The target is bS6, a protein of the small ribosomal subunit, here from a Deltaproteobacteria bacterium. The site lies mostly across its beta strands, with a loop and a little helix alongside.

The target's sequence: MTSYMKYYETLYLIRPDLEVEDYKGVIEKYHKIIEANNGVIINVDEWGKRSLAYNVERFRDGFYVLVRFCGEPDLPDKLLKDFRLDESVLKYIVVKLKDSVDPEELKQGDTSSASEANKKEEVKAKDGSK

The starting binder, a 91-residue helical miniprotein: SKEELEEALKVAKEKLEIGDITFSSVANVIAILAGNESFKELYKKFSKEAEDLGLKNFFSGPKNDTEEARKFRKRVLEEAIKFAEEELKKQ

Backbone model:
């Protein structure tokens, strides 16, 4: 019998004026919070520095991070508590995607095969003329 | 807040009008709406629909710049506009 957990997603925006080491430190902080509270990280998608459609906290840019993870019912509240106190995080949302999942099944569907899929994007980028 | 909802609505409509349906445009609107508790259900719907369509990450940006992904992002933006308009009426 596998351990079933809640399946969550968080999207948060990191202030743009951090050095690469500090930016990655923010990401690692939230990974550690998730794991310290018996969470299991399924997928992390770092979008890099992006221009914002409007200023957020006086910034015109920001770093978006998307994390999908499994955990106990109280894990989102623990993340929100730390997000609220973190001056490096400008915006955040935490949602529950499913009530019961097997983390091992989700990990099997999200292996490192993502690097193989990126070959198509490289060809597309080269075809862009403007 | 009301100001954020109005800004999200303005941005979303501008992006739709000019056809700029990038992940950045959608993510900005989503981030503005993220503080609204009622929006969480709509966000969850979008995330599940993207997964069902085989789009790796609904919001993963340049990695998913296919025509299928652009059509989906357009629908997401249209639905976010409706959400923001309904929320503003409650103000």

All the structures and binding outcomes here are computed by a predictive model, and none is measured at the bench. Each mutant is built on the best design so far, the incumbent, and compared with it. Mutations always refer to the binder, which the model cannot initially place on the target with confidence.

The first mutant, F23->K, comes out far ahead in the prediction and becomes the incumbent. The binder now docks, with K23 on its second helix forming a salt bridge to the target's D45 and lying against W47. Lysine plausibly suits this spot because it offers a greasy stem to the ring and a positive tip to the acid, whereas phenylalanine has no charge to offer.

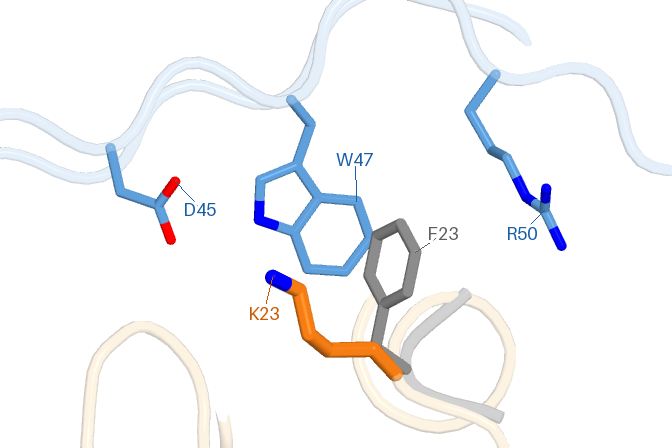
F23->K beside the target's D45, W47 and R50, with the old side chain gray, the new one orange and target residues blue. Only one of the repeated predictions is pictured each time, with dashes for its possible hydrogen bonds; only those that persist from model to model count as bonds in the text.

E7->N/F39->L/K40->R/Y43->F falls far behind, with no reliable placement. In the incumbent, F39, K40 and Y43 on the third helix all rest on the target's I93, and Y43 hydrogen-bonds to the target's E9. Phenylalanine lacks the hydroxyl for that bond, a possible cost, though no single mutation can be blamed.

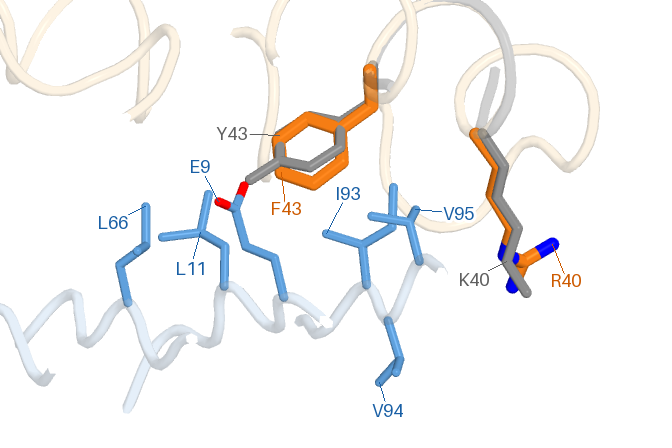
Y43->F and K40->R laid onto the earlier pose, near the target's E9, I93 and V95.

With A27->G/N28->E, the prediction puts the mutant behind. Binder A27 sat against the target's W47 and Y64, while glycine only grazes W47. E28 keeps the asparagine's contact with the target's L52 but loses its hydrogen bond to Y64. The binder also shifts and sheds contacts elsewhere, so the cost is hard to assign.

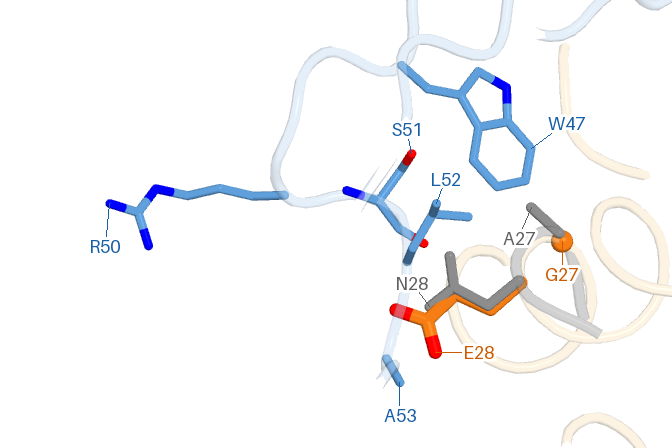
N28->E and A27->G near the target's W47, L52 and A53, with the old binder laid onto the new pose.

S24->W/K40->V/N57->R also trails, and its docking becomes uncertain. Binder S24 and N57 only brushed the target, so much larger side chains may not fit there. Valine may also be too short to replace K40 against the target's I93 and V95.

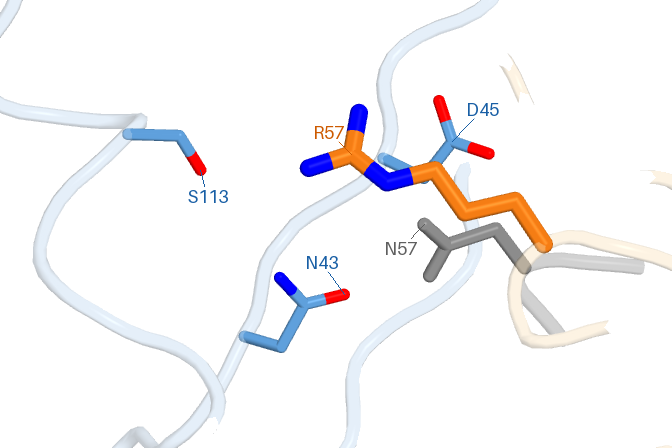
N57->R laid onto the earlier pose, near the target's N43, D45 and S113.

A34->L/F39->Y/K44->L/K56->V lands far behind, without a trustworthy pose. Binder K44 hydrogen-bonded to the backbone of the target's K96, and K56 formed a salt bridge with its D110. Hydrocarbon side chains can do neither, although the added bulk at 34 and 39, beside the target's I93, could matter too.

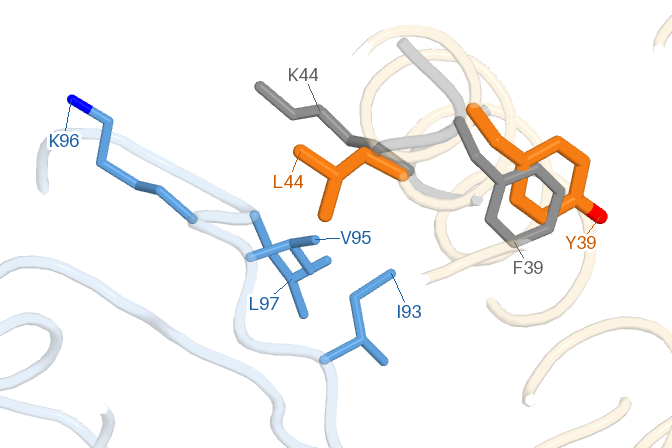
K44->L and F39->Y laid onto the earlier pose, by the target's I93, V95, K96 and L97.

For K23->H/I32->V/F39->Q, the result is far behind, and the model cannot settle on a complex. Histidine, shorter and mostly neutral, is probably a poor partner for the target's D45. The other mutations trim the side chain touching the target's F59 and put a polar group against its I93.

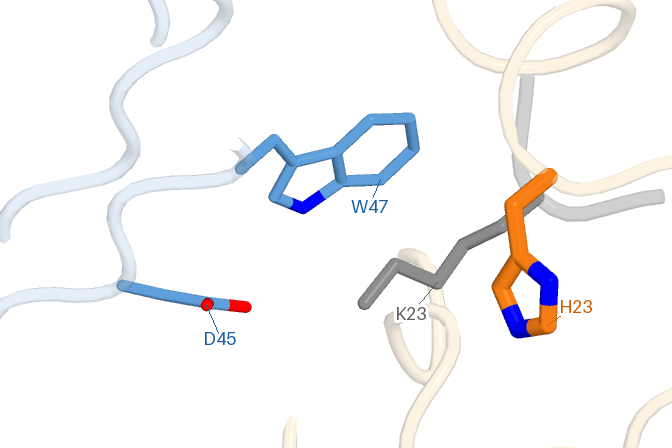
K23->H laid onto the earlier pose, beside the target's D45 and W47.

N28->E/A31->L comes out ahead and takes over as incumbent. Where A31 met only the target's K91, leucine reaches L11, Y64, K91, Y92 and I93, filling a largely hydrophobic patch. E28 trades the hydrogen bond to Y64 for bonds to the backbone of the target's loop at A53 and Y54, whose amide groups are natural partners for a carboxylate.

The pose shifts, bringing the first helix against that loop, loosening some third-helix contacts and leaving K23 near the target's like-charged R50. N28->E was also part of a mutant that fell behind, so its value may depend on its neighbors.

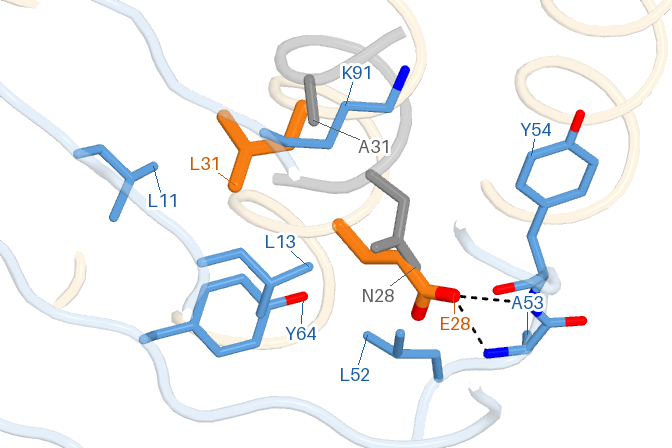
N28->E and A31->L among the target's L11, A53, Y54, Y64 and K91.

A34->Y/G61->A slips behind. Tyrosine extends the alanine's contact with the target's I93 to V95, but the binder moves: I30 and K40 leave I93, and L31 leaves the target's Y92. Position 61 has no lasting contact either way. The ring may gain its own contact by crowding out others.

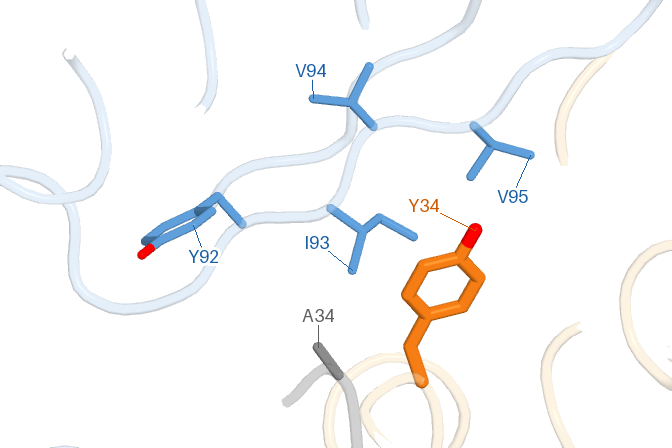
A34->Y next to the target's Y92, I93, V94 and V95.

The prediction places I30->V/L55->F/F59->M ahead, and all three are kept. In the binder's loop, flexible M59 touches the target's L11 as well as W47. V30 sits more lightly on the target's I93, while F39 returns to it and Y43 returns to the target's E9. The smaller valine may let the third helix settle, but that is not tested alone, and position 55 stays off the interface.

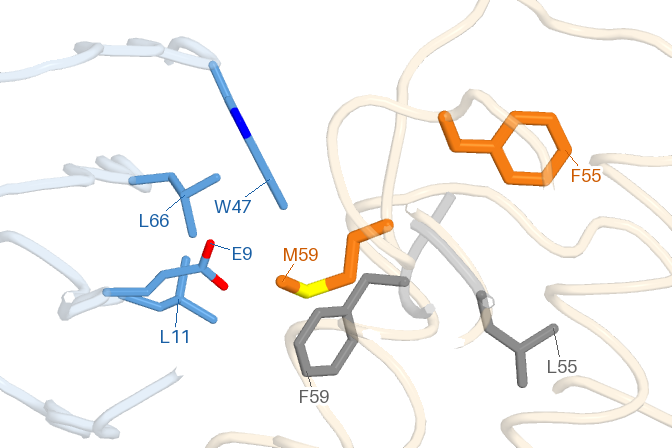
F59->M and L55->F, with the target's E9, L11, W47 and L66.

A34->S/M59->F/K63->E/K71->E moves ahead again and is carried forward. Serine keeps the contact with the target's I93 and adds a hydrogen bond to the backbone of Y92, with little extra bulk. The restored F59 now spans the target's L11, W47 and L66, so the previous gain probably did not require methionine. Neither new glutamate makes a steady contact.

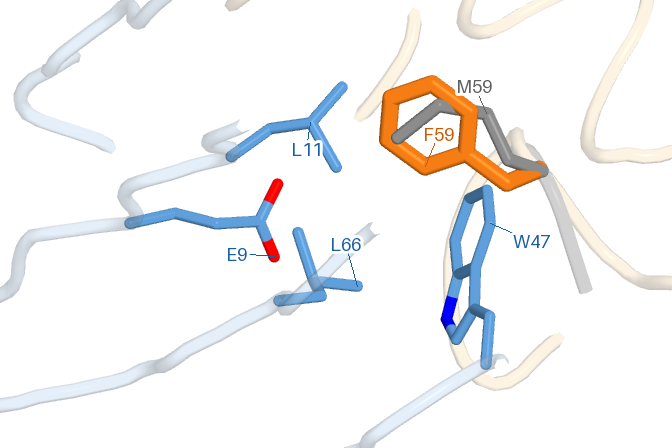
M59->F beside the target's E9, L11, W47 and L66.

E7->K/F46->L/R75->K finishes ahead, giving a new incumbent. K7 lies against the target's Y54 as the glutamate did, and positions 46 and 75 remain clear of the target. Binder S24 gains contact with the target's Y64, and V30 sits more firmly on I93. The mutated residues' own contacts do not explain the gain.

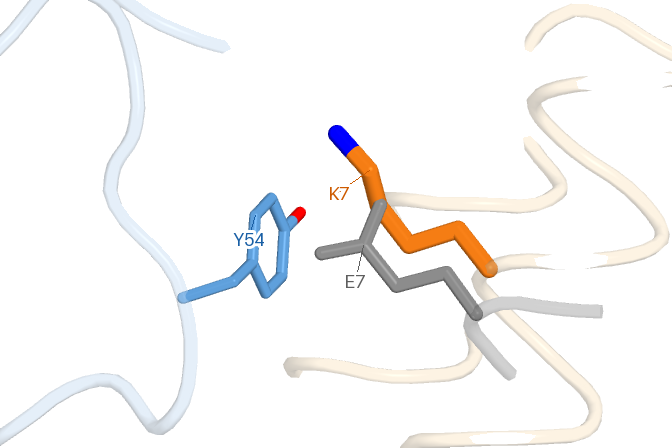
E7->K against the target's Y54.

A27->Y/L31->Q drops far behind, and the predicted docking dissolves. Tyrosine is probably too large for the space A27 occupies against the target's W47 and Y64. Glutamine brings a polar amide into the hydrophobic patch that L31 filled. Either could be enough.

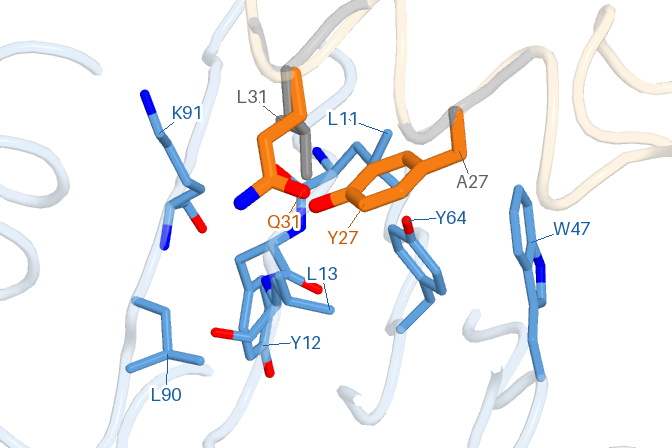
L31->Q and A27->Y laid onto the earlier pose, among the target's L11, W47, Y64 and K91.

A27->S/F39->R/E51->S likewise ends far behind, with no dependable pose. It adds a hydroxyl beside the target's W47 and Y64, puts a charge against I93, and removes binder E51's salt bridge to the target's K98. Every mutant that alters F39 has lost its pose, though always with other mutations present.

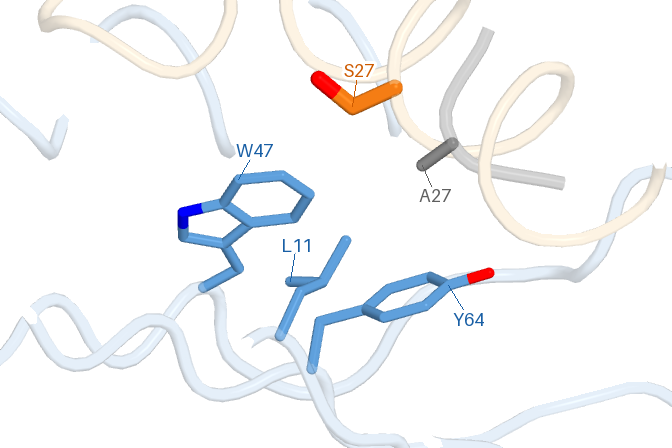
A27->S beside the target's L11, W47 and Y64.

On its own, E28->D comes out behind. Aspartate still touches the target's loop and bonds to the A53 backbone, but it loses the bond to Y54 and bonds to Y64 instead. Binder S24 meanwhile comes away from the target's R50 and Y64. Since the charge is unchanged, glutamate's extra reach seems to be what counts, and the new hydrogen bonds do not compensate.

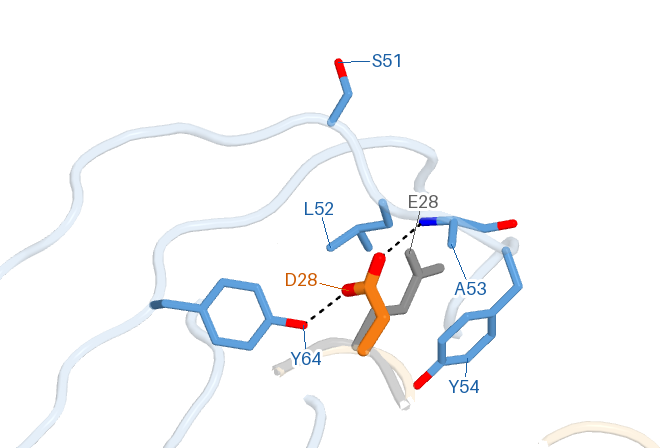
E28->D near the target's L52, A53, Y54 and Y64.

E28->N/L31->G is far behind in the prediction, although it still docks. Asparagine stays on the target's loop and, like aspartate, bonds to Y64, while the bond to A53 goes. Glycine merely skims the target's Y54 and K91, abandoning L11, Y64, Y92 and I93. That emptied patch probably explains why this drop is the larger one.

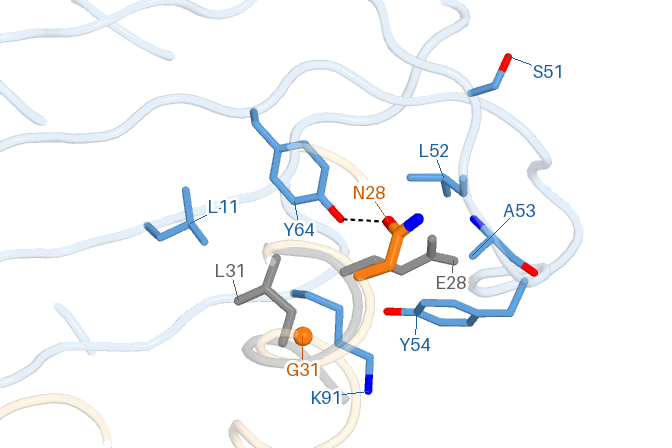
E28->N and L31->G with the target's L11, A53, Y54, Y64 and K91.

A27->G/D52->K comes out about level, so the incumbent stays. Glycine makes only faint contact with the target's L11, W47 and Y64, and position 52 makes no steady contact with either charge. The alanine's methyl group appears dispensable here, so position 27 may mainly need to stay small.

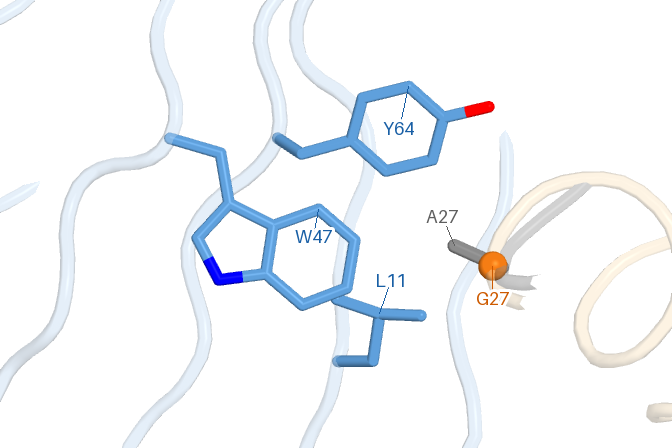
A27->G near the target's L11, W47 and Y64.

The best design overall is the one reached with E7->K/F46->L/R75->K. It is far ahead of the start in the prediction, with a confidently modelled interface, and also carries F23->K/N28->E/I30->V/A31->L/A34->S/L55->F/K63->E/K71->E.

Its sequence: SKEELEKALKVAKEKLEIGDITKSSVAEVVLILSGNESFKELYKKLSKEAEDLGFKNFFSGPENDTEEAREFRKKVLEEAIKFAEEELKKQ

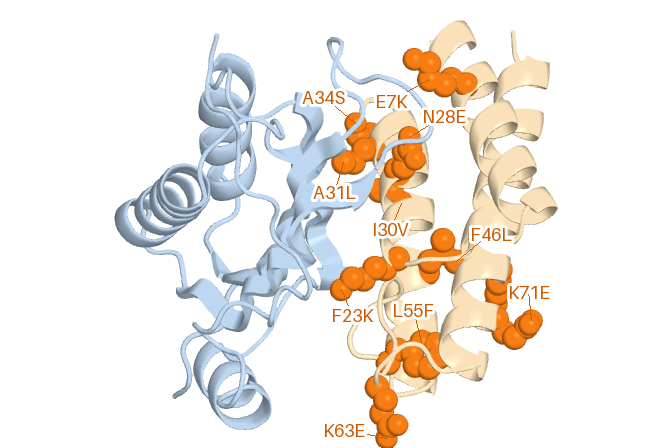
The final complex, with the target pale blue, the binder pale orange and side chains that differ from the start as orange spheres.

The predictions favor a binder that covers the target's hydrophobic strand surface and anchors its edges with polar groups. On the second helix, that means leucine at 31 against the target's L11, Y64 and I93, and glutamate at 28, long enough to bond to the backbone of both A53 and Y54. Lysine at 23 first brings a confident pose, although it ends up on the target's W47 and near R50, without its early salt bridge. Small residues suit 27 and 34, where serine can bond to the target's Y92 backbone.

On the third helix, the favored designs keep F39, K40 and Y43 over the target's I93, with Y43 bonded to E9 and E51 paired with K98. In the binder's loop, a hydrophobic residue at 59 covers the target's L11 and W47. The predictions argue against shortening 28 and, less directly because those mutations came in groups, against bulk at 27 or 34, a polar or absent side chain at 31, and replacing F39.